Client: The target is a bacterial diaminopimelate epimerase, possibly just one domain of it: KITVLDPSPFYCSVDMGVPDDSPEKIKAAQSYPIKNQEIEINGEKVTITSLFLGTIHTVVFVENAREEVWKKRGELICHHPLFKEKTNVNFVEVVNEQELTVRTYERGVGWTLACGTGCCASYAVAKETGKISADQVVVHLEQGDLMISGEDTIQMAGPA

The starting binder is a nanobody, numbered sequentially along its chain: EVQLVESGGGLVQAGGSLRLSCAASGFTIRVSFMYWYRQAPGKEREWVAAISFSGDTKYADSVKGRFTISRDNSKNTVYLQMNSLKPEDTAVYYCNVVLFGKDGLEEHYWGQGTQVTVSS

This is the structural model for those sequences.
């Protein structure tokens, strides 16, 4: 039982839904999910995992998400023929079991400072591919931090 | 098992200070939203202070400038430094955490509370 006489909302929490890796939903040019799949961009191999969570997201795990190289590589992955309708590309650094750093190239927009659905997709992929086992993580974005949690459905929480 | 254990309460004269502690176990405060609430006799429990996973803080108007919430992630402990105490601060003080279950729903956990009594 909780009663608050003068509440000041500290955070907002949003149910972002259930991730969906179906090729139809992500508009993939293949009949099976994109999970830990190698593709080639400019002669380099990159491993990606894609899913739908609000929109189409692709995740790439990297050692340092803050590097400038990801801006161009994000553009190349976004326009890769595997994606019939392009994809948002999330470069994800696993800082530790409970912290991720994410930087995103958004389709139709370009490099952005914050992408909430991208953070949720990054968490979901990190869990699914075994990069983390925690049920709650902090995601560091350029504009600030979000807390992402959940197993069946993904919750995003941040400052109100 | 999630547990919160408050300590540091006691009897203090108006104008005095106390420091409350909330030792947490079963989760890490580093990735949590932590709160202090209080409940005076015959009144409803009210929010006092909050600290986020990023270290941002917020306070109820009645305690701004007098109370400071802080944390020590290495000890998994949250603190409430209470200065310039007034008789109206007399209450049981509770530590609270909001965690998200596997189904994504908010779950609130509470400590047992620690009594703070401010004499005039």
């Amino acid at each position: 039982k909780i009663t608050v006489l003068d509440p000041s909302p500290f955070y907002c929490s949003v149910d972002m839904g259930v991730p969906d890796d179906s090729p139809e939903k992500i508009k993939a040019a293949q009949s099976y999910p994109i999970k830990n799949q190698e593709i080639e961009i400019n002669g380099e191999k990159v491993t990606i995992t894609s899913l739908f969570l609000g929109t189409i997201h692709t995740v790439v795990f990297v050692e340092n998400a803050r590097e400038e190289v990801w801006k161009k590589r994000g553009e190349l992955i976004c326009h890769h023929p595997l994606f019939k309708e392009k994809t948002n590309v999330n470069f994800v650094e696993v800082v530790n079991e409970q912290e991720l750093t994410v930087r995103t190239y958004e389709r139709g927009v370009g490099w952005t400072l914050a992408c909430g659905t991208g953070c949720c997709a990054s968490y979901a992929v990190a869990k699914e591919t075994g990069k983390i086992s925690a049920d709650q993580v902090v995601v560091h974005l350029e504009q600030g931090d979000l807390m992402i949690s959940g197993e069946d459905t993904i919750q995003m929480a941040g400052p109100a | 098992e999630v547990q919160l254990v408050e300590s540091g309460g006691g009897l203090v004269q108006a104008g005095g200070s106390l420091r409350l502690s909330c030792a947490a176990s079963g989760f890490t405060i580093r990735v949590s939203f932590m709160y202090w609430y209080r409940q005076a006799p015959g009144k409803e429990r009210e929010w006092v202070a909050a600290i986020s996973f990023s270290g941002d803080t917020k306070y109820a108007d009645s305690v701004k400038g007098r109370f400071t919430i802080s944390r020590d992630n290495s000890k998994n402990t949250v603190y409430l430094q209470m200065n310039s105490l007034k008789p109206e601060d007399t209450a049981v003080y509770y530590c609270n955490v909001v965690l998200f279950g596997k189904d994504g729903l908010e779950e609130h956990y509470w400590g047992q509370g620690t009594q703070v009594t401010v004499s005039s």

What is the site like?

Consultant: The target's strands present Y11, M147, A157 and V138 alongside polar E99, Q136 and D145. Its loops add I2, P7, F10, Q98 and D135. All structures and binding changes here are computed, and none is measured. The starting design, our first reference, has no reliable placement on the target.

Client: The first round makes the mutation F33T in the binder's CDR1. What happens?

Consultant: Predicted affinity decreases. A large aromatic ring gives way to a small polar side chain, but neither version docks convincingly, so no contact explains the drop.

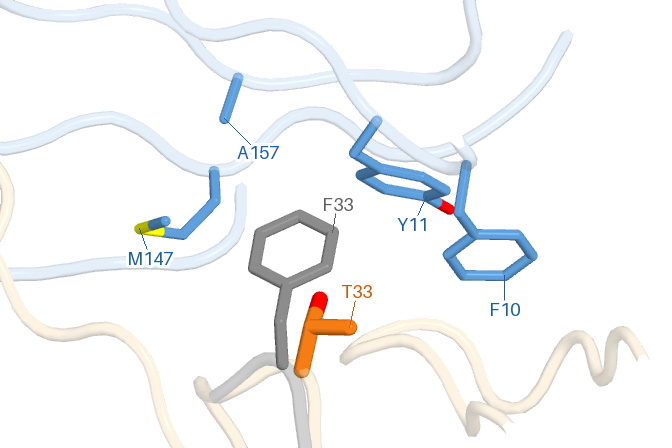
F33T near target F10, Y11, M147 and A157, with the old side chain gray, the new one orange and the target blue. These views use one predicted model apiece and draw its polar contacts as dashes; the text follows the consensus of the predictions, so the two can differ.

Client: What about F33L with F53L in CDR2 and L99V in CDR3?

Consultant: That variant is predicted to bind more weakly. All three side chains stay hydrophobic but shrink. The pose remains uncertain, and their effects can't be separated.

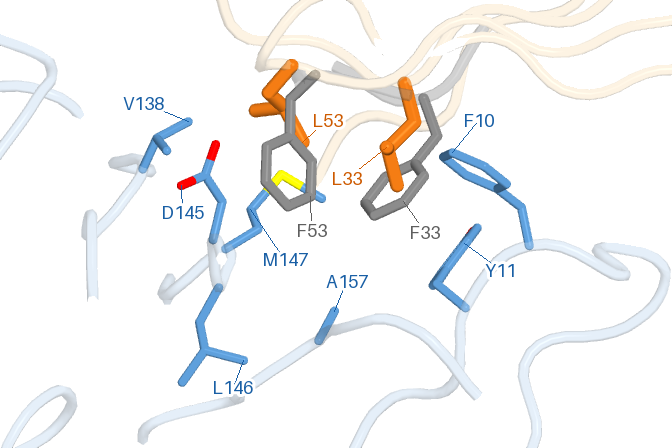
F53L and F33L with target F10, Y11, V138 and M147.

Client: And F53V with K102Y in CDR3?

Consultant: The pair is expected to hurt. CDR2 loses a ring and CDR3 trades a charge for one, with no dependable pose to show which matters.

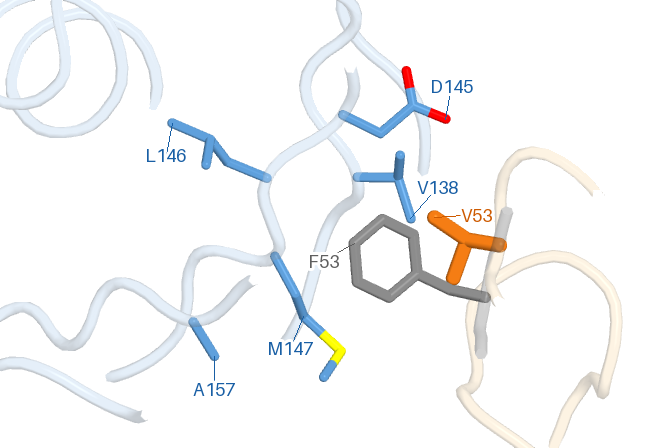
F53V beside target V138, D145, L146 and M147.

Client: How does K102R do alone?

Consultant: Predicted affinity is essentially unchanged. The swap keeps a long, positive side chain, and the binder still finds no clear position.

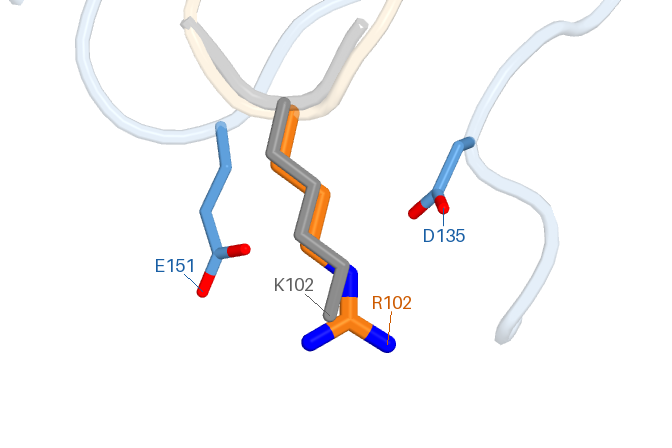
K102R with target D135 and E151.

Client: What does F53H do?

Consultant: It is expected to reduce affinity. Histidine keeps a ring but is smaller and more polar. This position may prefer a large hydrophobe, though no trustworthy contacts back that up.

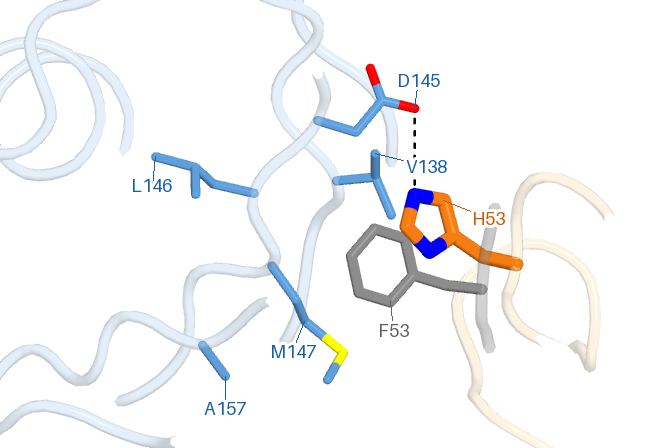
F53H near target V138, D145, L146 and M147.

Client: Suppose CDR1 takes I29L, V31H and F33Y together?

Consultant: That design is less likely to bind, by the model. Its placement is unresolved too, so the cause is unclear. The starting sequence remains the reference.

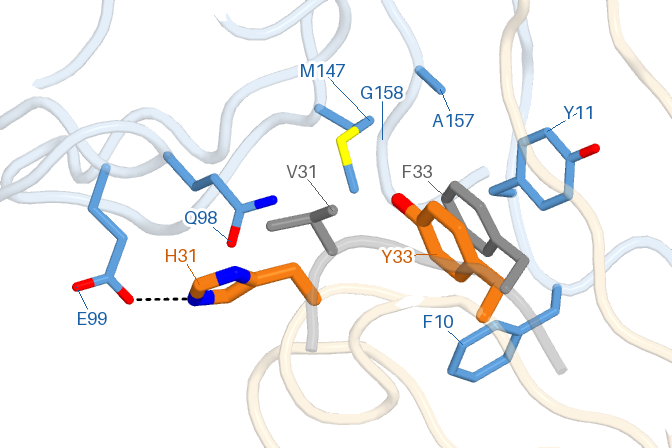
V31H and F33Y with target F10, Y11, Q98 and E99.

Client: What comes of Y35F in CDR1 with L99Q?

Consultant: Predicted affinity increases greatly, and this becomes the reference. A defined pose emerges, with the binder's F35 resting against target F10 and Y11, while its Q99 only grazes target Q136. Dropping the hydroxyl plausibly suits that aromatic patch, since burying an unpaired polar group is costly. Neither mutation is tested alone, though, so they share the credit.

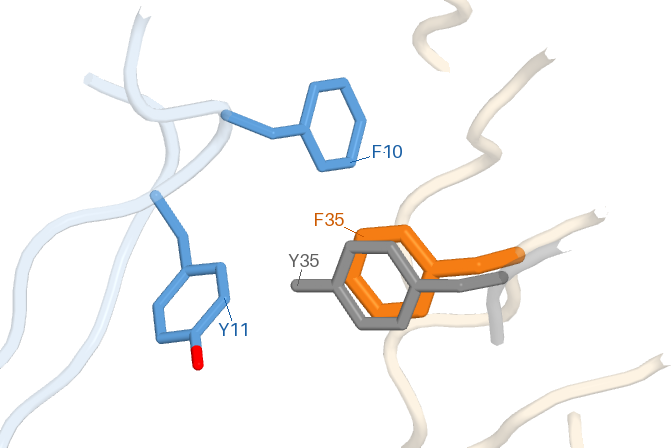
Y35F beside target F10 and Y11.

Client: On that background, what about K102H and G104L in CDR3?

Consultant: They are expected to reduce affinity. The binder's K102 lies against target E151 and makes a backbone hydrogen bond with D152, whereas H102 holds no lasting contact. L104 gains packing with target T153 and Q155, plus a backbone hydrogen bond to Q155, which glycine only brushes. Those gains may not repay the lost attachment at 102.

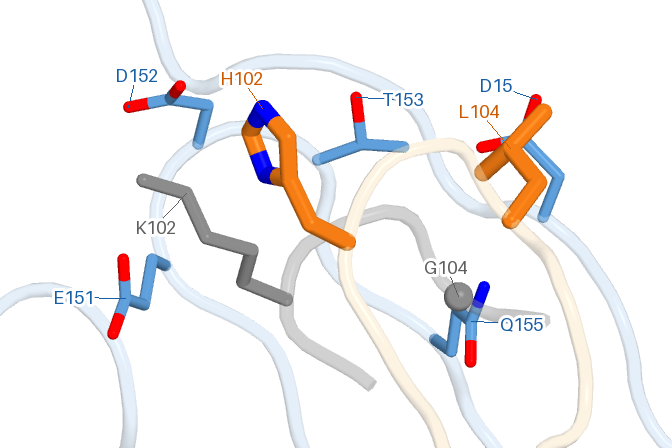
K102H and G104L with target E151, D152, T153 and Q155.

Client: And K58R in CDR2 with K102R?

Consultant: Predicted affinity holds about level, so the reference stays. R58 keeps lysine's contact with target F10, and the hydrogen bond moves from target S8 to the backbone of P9. R102 forms salt bridges with target E151 and D152, but the backbone bond to D152 goes, as does binder F100's contact with target A157. This looks like an even trade.

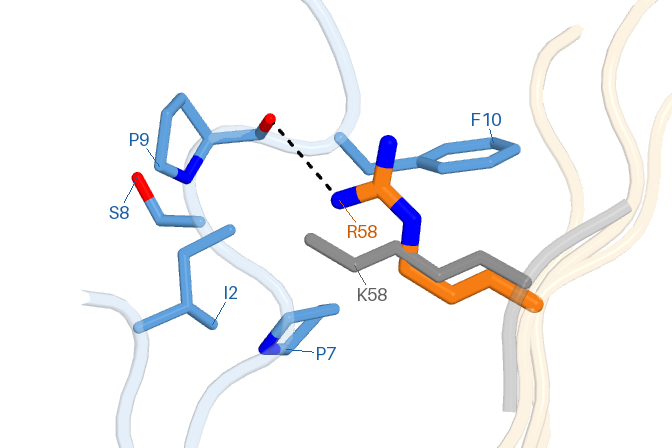
K58R near target P7, S8, P9 and F10.

Client: What about T57F in CDR2 with K102Q and E106I in CDR3?

Consultant: That variant is predicted to bind far more weakly, and the model can no longer place it. In the reference, T57 just reaches target F10, K102 meets E151 and D152, and E106 both lies against Y11 and hydrogen-bonds to it. Isoleucine's side chain can't make that bond, a plausible cause, although the lost positive charge or added ring could also matter.

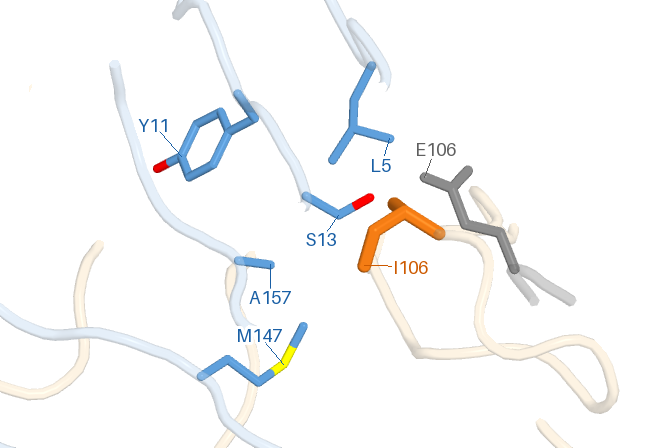
E106I with target L5, Y11 and S13.

Client: How does D103S fare in CDR3?

Consultant: It is expected to enhance affinity and is carried forward. The aspartate only skims target T153, and serine makes no stable contact. Its neighbors gain instead: binder G101 and K102 form backbone hydrogen bonds with target G150 and E151, respectively, and K102 also meets D135. Removing a negative charge near an acidic stretch may let the loop settle.

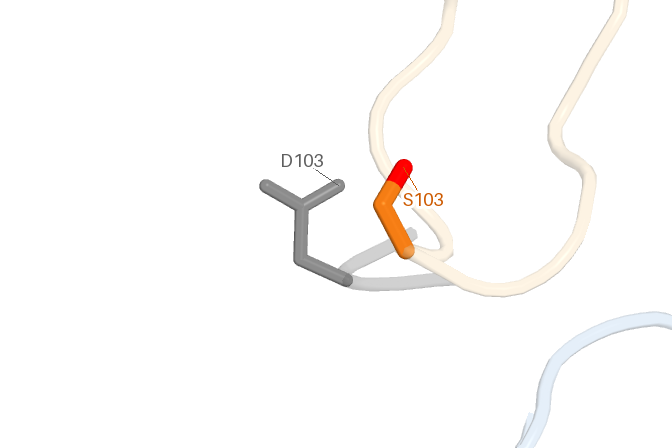
D103S, with no target residue close enough to draw.

Client: What do V31F and F33Y do together?

Consultant: Predicted affinity decreases. F31 keeps valine's contacts with target Q98, V138 and Q136 and adds E99. Y33 retains target F10, Y11 and M147 but loses G158. Elsewhere, binder T28, R30 and E44 lose their hold on target Q98, E99 and T3, respectively. Those scattered losses may outweigh the gain, but neither mutation can be singled out.

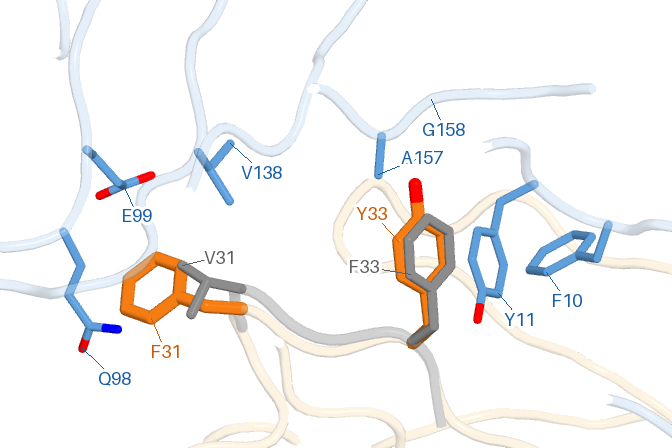
V31F and F33Y with target F10, Y11, Q98, E99 and V138.

Client: And V31F with Q99N and G101N in CDR3?

Consultant: This combination is predicted to bind more tightly and becomes the reference. F31 spreads across target Q98, Q136, V137, V138 and M147, more surface than valine covers. The hydrogen bonds to target Q136 from positions 31 and 99 disappear, with N99 left out of steady contact, but N101 makes a backbone bond to it. Binder K102 takes over G101's backbone bond with target G150.

Binder F53 and S54 also gain target P159 and D145, respectively, while T28 loses Q98 and F33 loses M147. Given the previous round, the larger ring's value seems to depend on its companions.

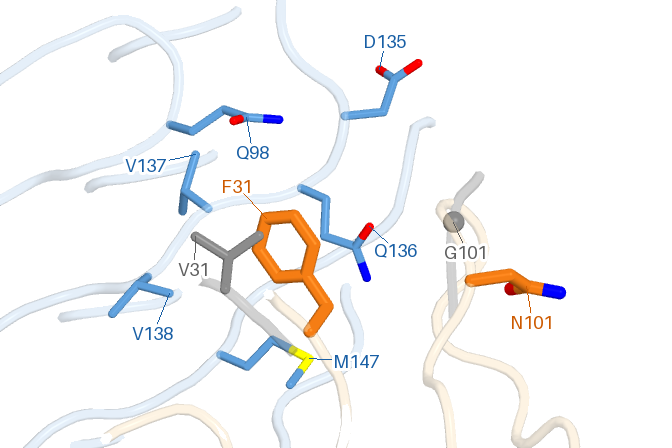
V31F and G101N among target Q98, Q136, V137, V138 and M147.

Client: What about S54G in CDR2 with F100P and E106V?

Consultant: They are expected to hurt severely, and no credible pose survives. In the reference, F100 sits against target Y11, S13, M147 and A157, with a backbone hydrogen bond to Q136. Proline removes the aromatic ring and constrains the backbone. Valine can't reproduce E106's bond to target Y11, and glycine removes the serine side chain near D145. Any of these could contribute.

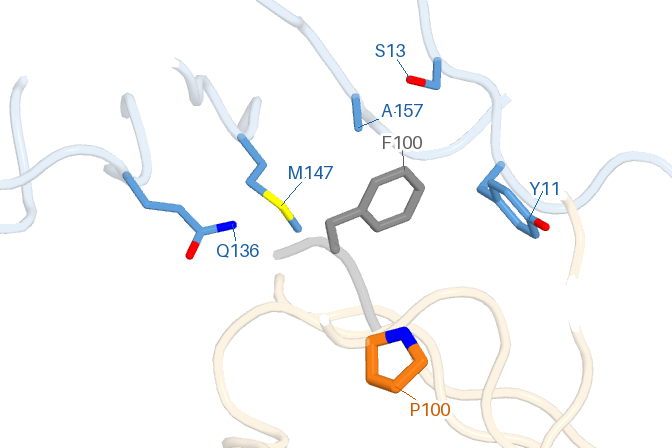
F100P laid onto the earlier design's pose, with target Y11, S13, Q136, M147 and A157.

Client: How about R30F and F31N in CDR1, with K58M?

Consultant: The design is much less likely to bind, by the model. F30 contacts target Q98, E99 and V138 but gives up arginine's salt bridge with E99. N31 only brushes the patch that phenylalanine covers. M58 keeps target F10 and adds P7. Binder R45, F53 and N101 also lose contacts. The missing charge pair and hydrophobic cover are the likeliest causes.

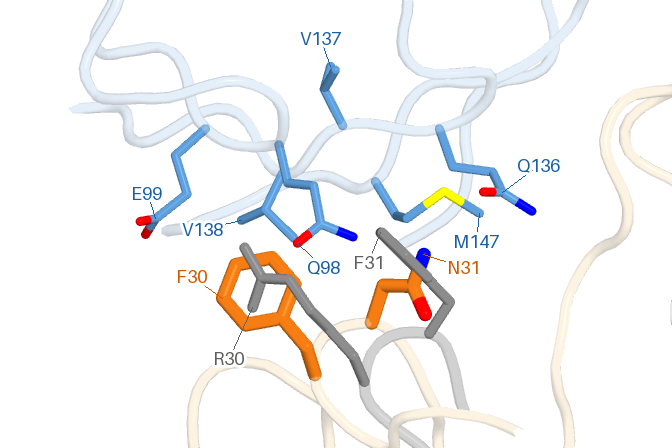
F31N and R30F with target Q98, E99, Q136, V138 and M147.

Client: What does F33Y do by itself?

Consultant: Predicted affinity barely moves, and the reference stands. Tyrosine keeps target F10 and Y11 but loses G158, while binder R45 and F53 slip off target I2 and P159. The hydroxyl finds no bonding partner on the target, so it seems merely tolerated.

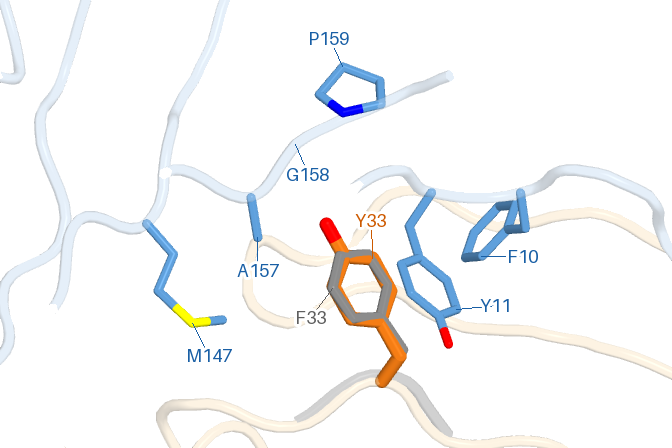
F33Y near target F10, Y11, G158 and P159.

Client: And D56T in CDR2?

Consultant: It is expected to be neutral and isn't kept. Both side chains make only glancing contact with target F10 and P159, which suggests a permissive rim position. Binder R45 loses target I2 at no evident cost.

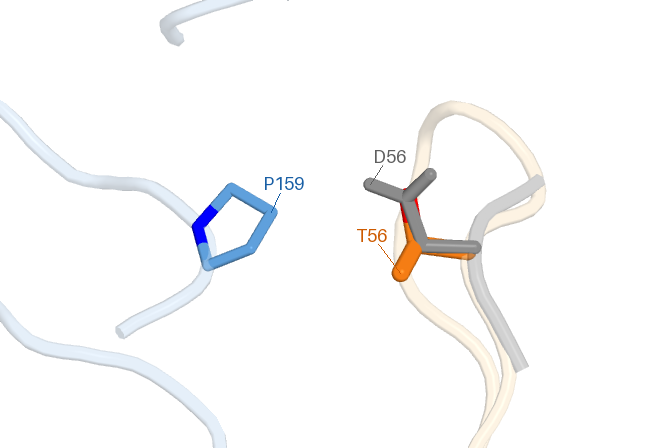
D56T beside target P159.

Client: What about F33Y with D56S?

Consultant: Predicted affinity stays about the same. Y33 again keeps target F10 and Y11 without G158, and S56 only skims F10. Binder R30 gains a hydrogen bond to target Q98, while R45, F53 and K102 lose I2, P159 and D135, respectively. The reference is unchanged.

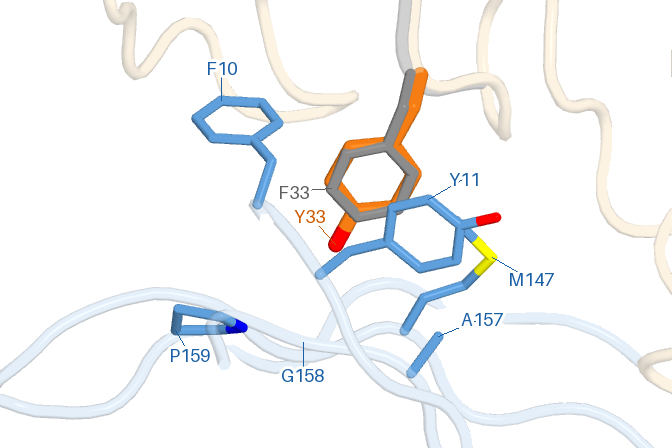
F33Y with target F10, Y11, M147 and G158.

Client: Which design comes out best overall?

Consultant: The one carrying V31F, Y35F, L99N, G101N and D103S relative to the start. It is predicted to bind far more tightly, though confidence in its interface is only moderate. Its sequence is: EVQLVESGGGLVQAGGSLRLSCAASGFTIRFSFMFWYRQAPGKEREWVAAISFSGDTKYADSVKGRFTISRDNSKNTVYLQMNSLKPEDTAVYYCNVVNFNKSGLEEHYWGQGTQVTVSS

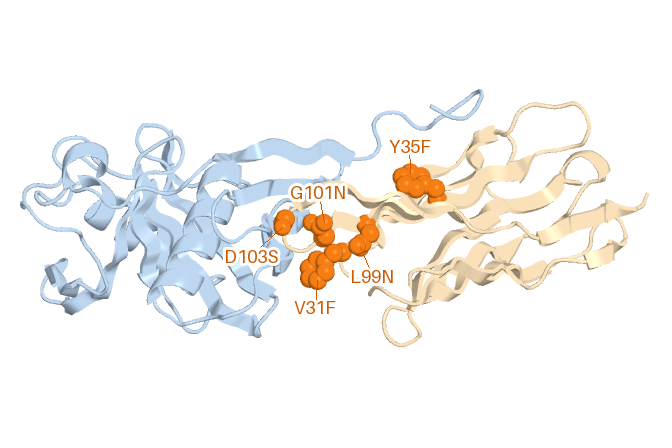
The final complex, with the target pale blue, the binder pale orange and side chains that differ from the start as orange spheres.

Client: So what does this target want from a binder?

Consultant: The predictions favor aromatic rings over its hydrophobic surface. Binder F33 and F35 meet target F10 and Y11, F100 spans Y11, M147 and A157, and F31 and F53 cover V138 and M147. Around them, binder R30 pairs with target E99 and E106 hydrogen-bonds to Y11, while CDR3 backbone groups bond to Q136 and G150.

The model also prefers serine to aspartate at binder position 103. It tolerates tyrosine at 33, small polar residues at 56, and lysine or arginine at 58 and 102. It argues against threonine at 33 and histidine at 53. It also disfavors stripping the rings from 31 or 100, or the charges from 30, 102 or 106, though that evidence comes only from combined mutations.